A tryptophan sat among phenylalanines on the strands of the target, a cold shock domain-containing protein from Phytoplasma, forming an aromatic patch with lysines and an arginine at its edges. The binder was a nanobody. Nothing here was measured, and every structure and outcome was a computed prediction.

Target sequence: MEKQTKVKWQGTTKWFNTQKSFGFIKGATPIGEIPTSEIAEQFGVDASEIDQLVDKRVKEEDDLFCHANNIIQGNTKPLPGHYQNSRYKKLEENDKVEFFIKLVNGREQACFIVLV

Starting nanobody: QVQLVESGGGLVQAGGSLRLSCAASGSTSDIEFMGWYRQAPGKQRDFLAVISRSGNAYYADSVKGRFTISRDNAKNTAYLQMNSLKVEDTAVYYCAAIDSRDYDLLYWGQGTQVTVSS

Predicted structure:
Amino acid sequence: MEKQTKVKWQGTTKWFNTQKSFGFIKGATPIGEIPTSEIAEQFGVDASEIDQLVDKRVKEEDDLFCHANNIIQGNTKPLPGHYQNSRYKKLEENDKVEFFIKLVNGREQACFIVLV
Amino acid sequence: QVQLVESGGGLVQAGGSLRLSCAASGSTSDIEFMGWYRQAPGKQRDFLAVISRSGNAYYADSVKGRFTISRDNAKNTAYLQMNSLKVEDTAVYYCAAIDSRDYDLLYWGQGTQVTVSS
Repeated sequence: MEKQTKVKWQGTTKWFNTQKSFGFIKGATPIGEIPTSEIAEQFGVDASEIDQLVDKRVKEEDDLFCHANNIIQGNTKPLPGHYQNSRYKKLEENDKVEFFIKLVNGREQACFIVLV
Repeated sequence: QVQLVESGGGLVQAGGSLRLSCAASGSTSDIEFMGWYRQAPGKQRDFLAVISRSGNAYYADSVKGRFTISRDNAKNTAYLQMNSLKVEDTAVYYCAAIDSRDYDLLYWGQGTQVTVSS
């Protein structure tokens, strides 16, 4: 049965290493169910990307992996002459974020991450 | 002070497999994550995979299902099993380590060349 909504989550950055381009989000908590049409419009993605989103954590207490490429709006502005903005996107400890969760090789990752 | 030494690189035919190793030495007790990155000529260094001390592995989307990272804590060694290699996987592969208690401790190996021929 296809779902017409996906769970949106909130959490805080536990740590993020800019040079290594990854970190972890703690305290991931569901904050609502978002219609898939709104997700597609907001992030410019198709149904196949949205279908990969999950509505439940694998382990509820685990910190949640995040990679810079999955940050839509983070703590770093693009520098002039740098055309791959994801390389400069970062989070700082205790930043508040909203996101969705996907699985990559059976492991949860935050995606569509927005600093709030 | 941590030293990282990569090995296992070389020339391989497209479709083939290769296993990289990264041995850590020195003050290894604070290393929480070990990982693999690669850099093709003229490109920035790209994240591939990282593994925690407890064995949780995280991967870039670009290598999903083809690469497997693993770790032997007794040997302070991380491995990258690369299968179904493509010409675009040609790069220098770098091992990395991250201290879980320090802001920006950066440990890199010197890199090992992987060349995939068609």

Numbering runs sequentially along each chain and follows no antibody scheme. At the start, the binder's F33, F47, V50, Y58 and I98 covered the target's W15, F22, F24 and F65. Each mutant was compared with the baseline, the best design up to that point.

The first mutant, I to Y at position 98, was predicted to come out behind the baseline. In CDR3, I98 had rested against the target's K20 and F22, whereas the mutant could not be docked with confidence. A rigid ring may have been too large for the space.

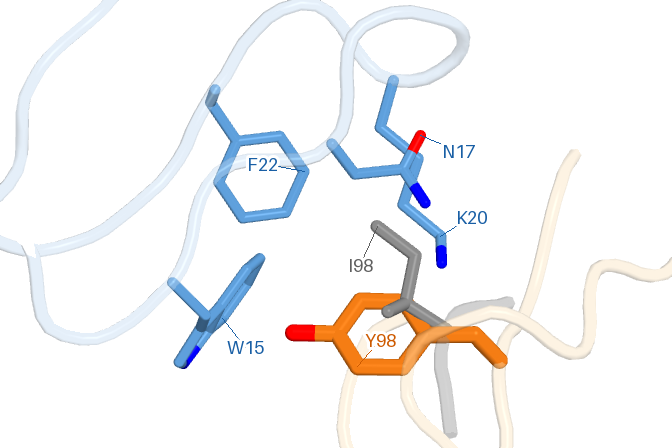
I to Y at position 98 beside the target's W15, N17, K20 and F22, with the old side chain gray, the new one orange and target residues blue. Each close-up shows one of several predicted models, with close polar atoms joined by dashes; the discussion ignores those that don't recur across predictions.

The next mutant combined Y to W at position 58, Y to L at position 103 and D to N at position 104, and its predicted hold was looser. Y58, in CDR2, had lain on the target's F24 and F65, while the other two only grazed its N17. No reliable complex emerged to show which substitution mattered.

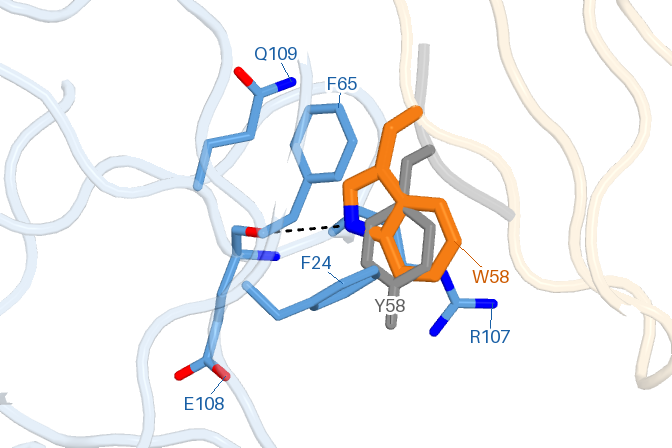
Y to W at position 58, with the target's F24, F65 and R107.

F to Y at position 33 likely left complex formation unaffected. Both rings at this CDR1 position lay against the target's W15, F22 and F24, so the added hydroxyl seemed merely tolerated. F33 stayed.

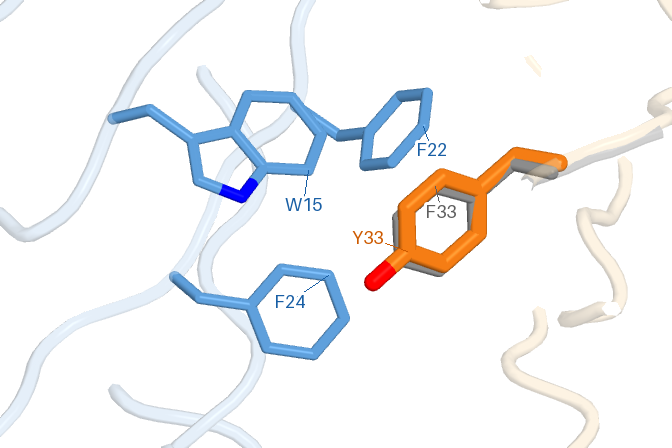
F to Y at position 33, with the target's W15, F22 and F24.

With N to S at position 56, predicted binding held steady. N56, in CDR2, had leaned on the target's R107 and hydrogen-bonded to it, while the shorter serine hardly reached it. That bond apparently contributed little, and the baseline stood.

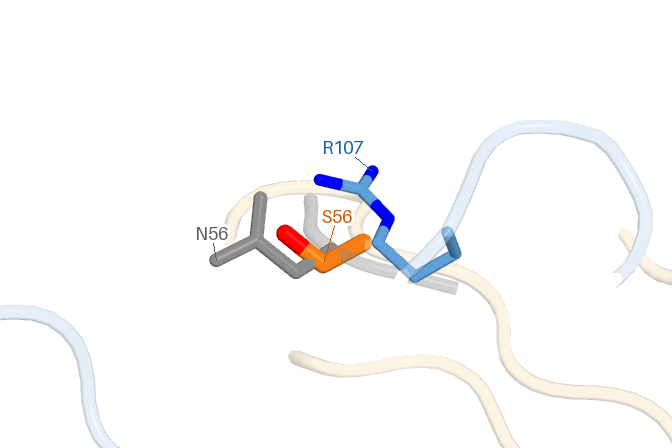
N to S at position 56, with the target's R107.

The binder was next altered by Y to R at position 59, which loosened its modelled grip. Y59, in CDR2, had packed against the target's N105, with a backbone hydrogen bond to its Q109. The mutant's placement was uncertain, but losing a ring and adding positive charge near the target's R107 could both have hurt.

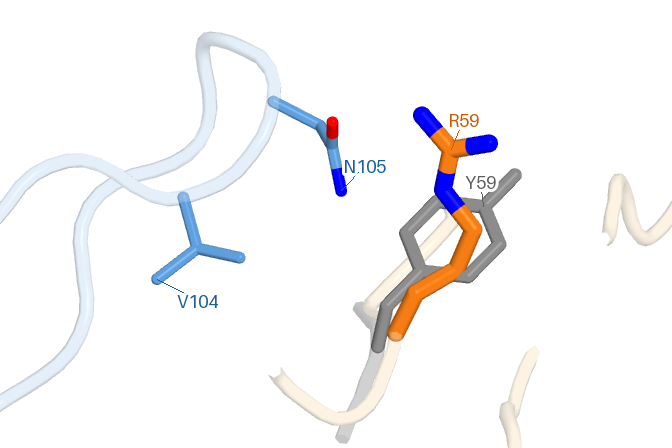
Y to R at position 59, with the target's V104 and N105.

A mutant with Y to W at position 59, Y to L at position 103 and L to Q at position 106 was predicted to finish ahead of the baseline. W59 preserved the tyrosine's contacts. In CDR3, L103 went from a tyrosine's glancing touch to packing on the target's W15, a natural partner for leucine, and its backbone bonded to the target's N17. Q106 still met the target's Q19 and added a hydrogen bond to its K20. The credit could not be divided, and all three entered the baseline.

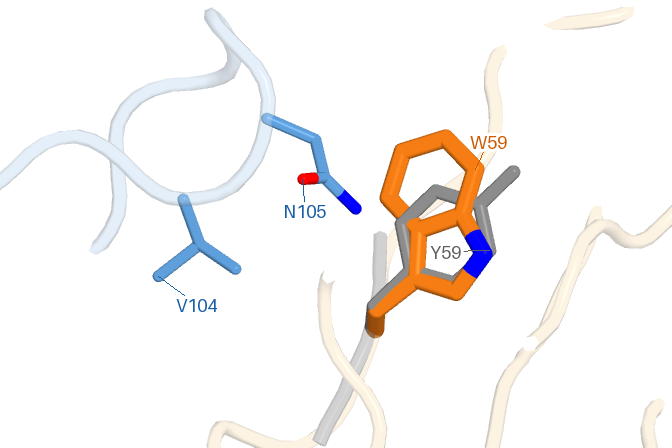
Y to W at position 59, with the target's V104 and N105.

Then came Q to G at position 106, and the computed hold was far tighter. Glycine gave up the contact with the target's Q19 and the bond to its K20, while the binder's V50 picked up packing on the target's F65. Removing the side chain perhaps let the loop settle more comfortably. G106 was carried forward.

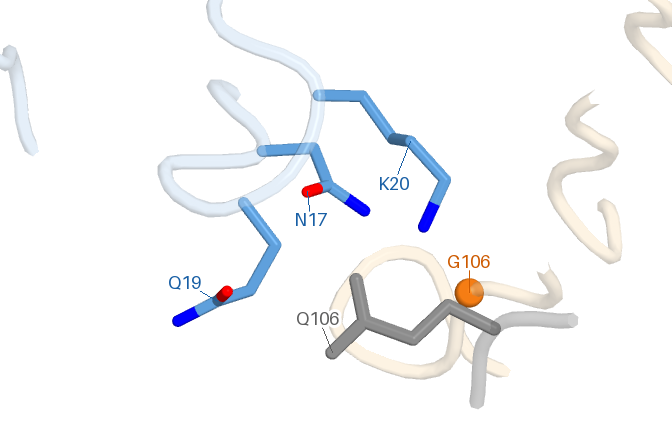
Q to G at position 106, with the target's N17, Q19 and K20.

Together, N to L at position 56, Y to L at position 58 and A to V at position 97 likely disfavored complex formation strongly. The binder's N56 had bonded to the target's R107, Y58 had spanned its F24, F65 and R107, and A97 had brushed its K20. With no dependable structure, the lost ring was only a suspect.

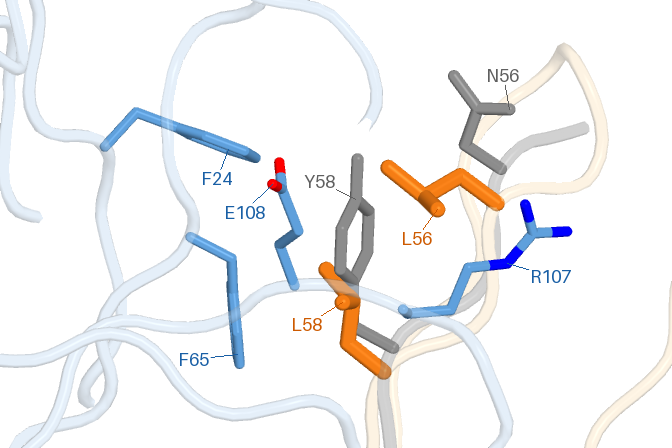
Y to L at position 58 and N to L at position 56, with the target's F24, F65 and R107.

With Y to W at position 58, D to N at position 104 and L to A at position 105, predicted binding improved. W58 laid a broader ring on the target's F24, F65 and R107, and the binder's W59 now reached that arginine too. N104 remained peripheral, while A105 replaced leucine's faint touch on the target's N17 with a backbone hydrogen bond. All three joined the baseline. It now contained every substitution of the second mutant, so their effect apparently depended on the surrounding sequence.

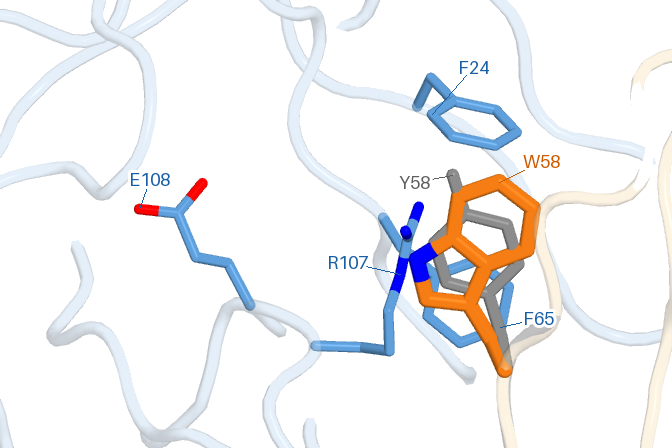
Y to W at position 58, with the target's F24, F65 and R107.

This baseline was altered by I to Y at position 98, and its modelled grip was greatly loosened. Tyrosine touched the target's W15, N17, K20 and F22, just as isoleucine now did, but the binder's A105 lost its backbone bond to N17. The larger ring may have displaced the loop.

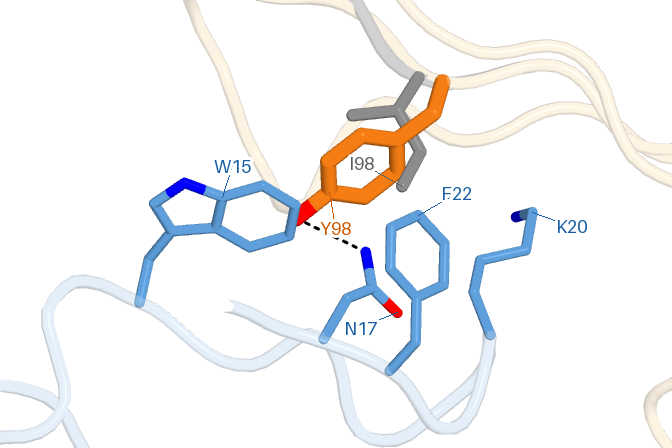
I to Y at position 98, with the target's W15, N17, K20 and F22.

A mutant with F to V at position 33, W to R at position 59 and A to Y at position 96 was expected to fall far behind. It removed the rings facing the target's aromatic patch and its N105 and R107, and added bulk beside its K20. No trustworthy arrangement was found, and any of the three could have contributed.

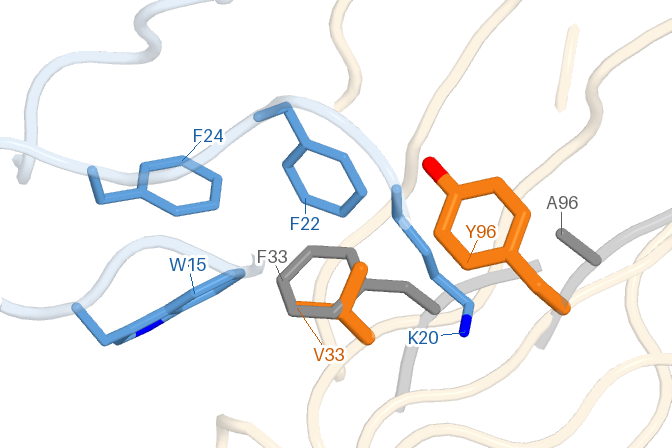
F to V at position 33 and A to Y at position 96, with the target's W15, K20, F22 and F24.

The next substitutions were W to I at position 58, L to N at position 103 and G to E at position 106, and the predicted hold was much looser. The model could not place this mutant confidently. Plausible costs included less cover for the target's F24 and F65, a polar group against its W15, and a side chain where glycine had been favored.

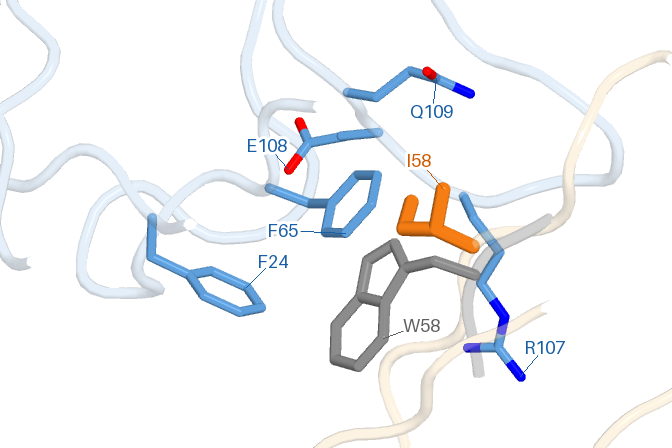
W to I at position 58, with the target's F24, F65 and R107.

G to I at position 106 likely worked strongly against complex formation. Where glycine had skimmed the target's K20, isoleucine packed on its Q19, and the binder's A105 lost its backbone bond to the target's N17. The loop seemed to need glycine's smallness or flexibility more than an extra contact.

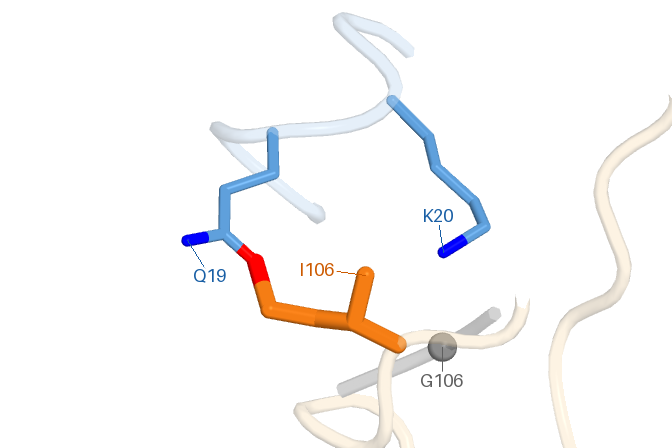
G to I at position 106, with the target's Q19 and K20.

With V to Y at position 50, A to D at position 57 and W to M at position 58, predicted binding weakened sharply. D57 formed a salt bridge with the target's R107 in place of a backbone bond. However, Y50 kept the target's F22 but lost F65, and M58 kept only F65. The binder's N56 and W59 also left R107, and its K64 left the target's V104. The new charge pair apparently could not repay so much lost packing.

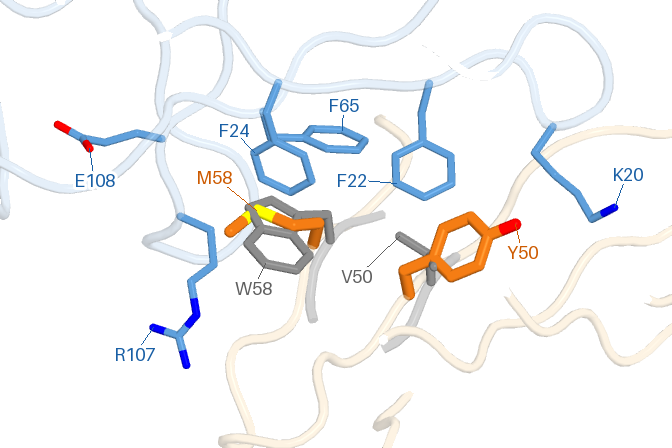
W to M at position 58 and V to Y at position 50, with the target's F22, F24, F65 and R107.

The baseline was then altered by A to V at position 96, which loosened its computed grip considerably. Both residues packed against the target's K20, so the contacts offered no explanation. Room at the base of CDR3 may have been scarce.

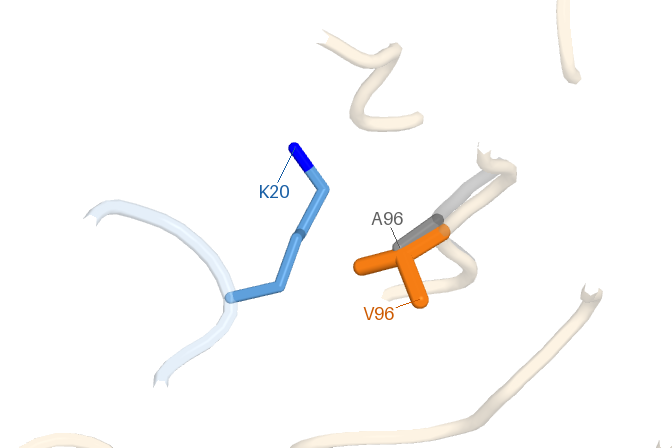
A to V at position 96, with the target's K20.

A mutant carrying A to K at position 97, I to Y at position 98 and G to A at position 106 was predicted to trail the baseline badly. All three enlarged residues near the target's K20, and no credible docking resulted. Y98 had already fared poorly alone, so little could be concluded about the others.

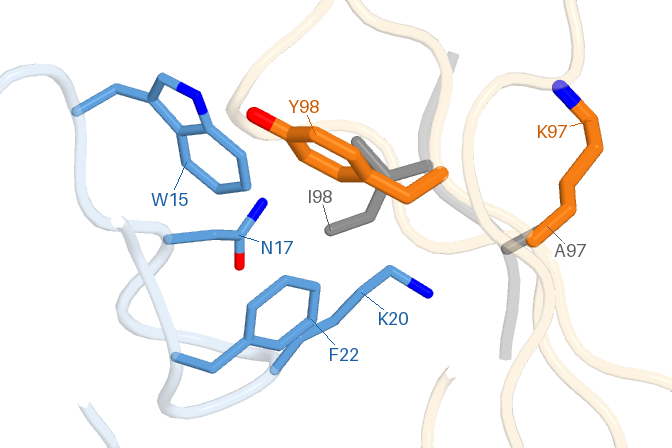
I to Y at position 98 and A to K at position 97, with the target's W15, N17, K20 and F22.

Another mutant combined N to W at position 56, N to S at position 104 and Y to Q at position 107, and its predicted hold was neither tighter nor looser. W56 rested on the target's R107 as asparagine had, while S104 and Q107, like their predecessors, barely met the target. These positions seemed permissive, and the baseline stayed.

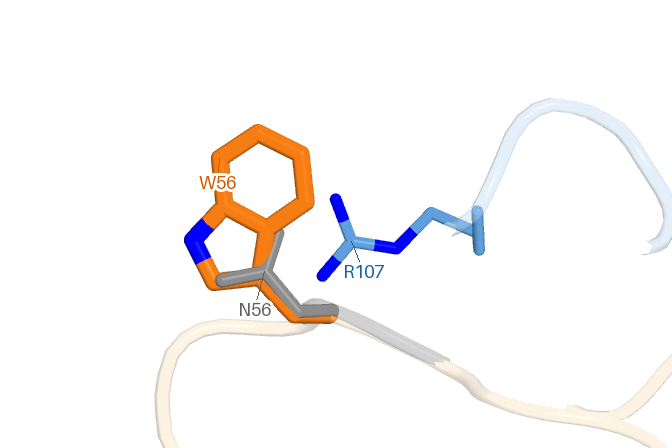
N to W at position 56, with the target's R107.

The best design therefore carried W58, W59, L103, N104, A105 and G106. It was predicted to bind far better than the starting nanobody, with a confidently modelled interface.

Final nanobody: QVQLVESGGGLVQAGGSLRLSCAASGSTSDIEFMGWYRQAPGKQRDFLAVISRSGNAWWADSVKGRFTISRDNAKNTAYLQMNSLKVEDTAVYYCAAIDSRDLNAGYWGQGTQVTVSS

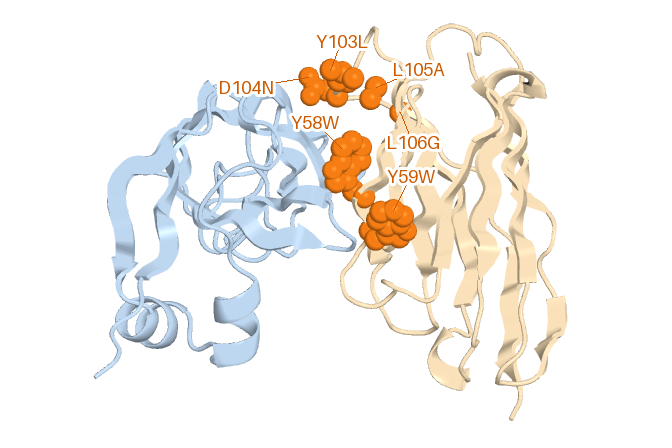
The final complex, with the target pale blue, the binder pale orange and the side chains that differ from the start as orange spheres.

The predictions favored broad hydrophobic cover for the target's W15, F22, F24 and F65. The binder supplied it with rings at positions 33 and 58 and aliphatic side chains at 50, 98 and 103, while another ring at 59 met the target's N105 and R107. In the framework, never varied, Y37 and W108 held the target's K20, F47 met its F65 and H67, and D61 paired with its K102.

Near the target's N17 and K20, the predictions favored a compact CDR3, with alanine at 96, glycine at 106 and backbone hydrogen bonds from 103 and 105. They disfavored tyrosine at 98, arginine at 59 and added bulk at 96 or 106, and every mutant lacking a ring at 58 fared poorly, though each carried other substitutions too.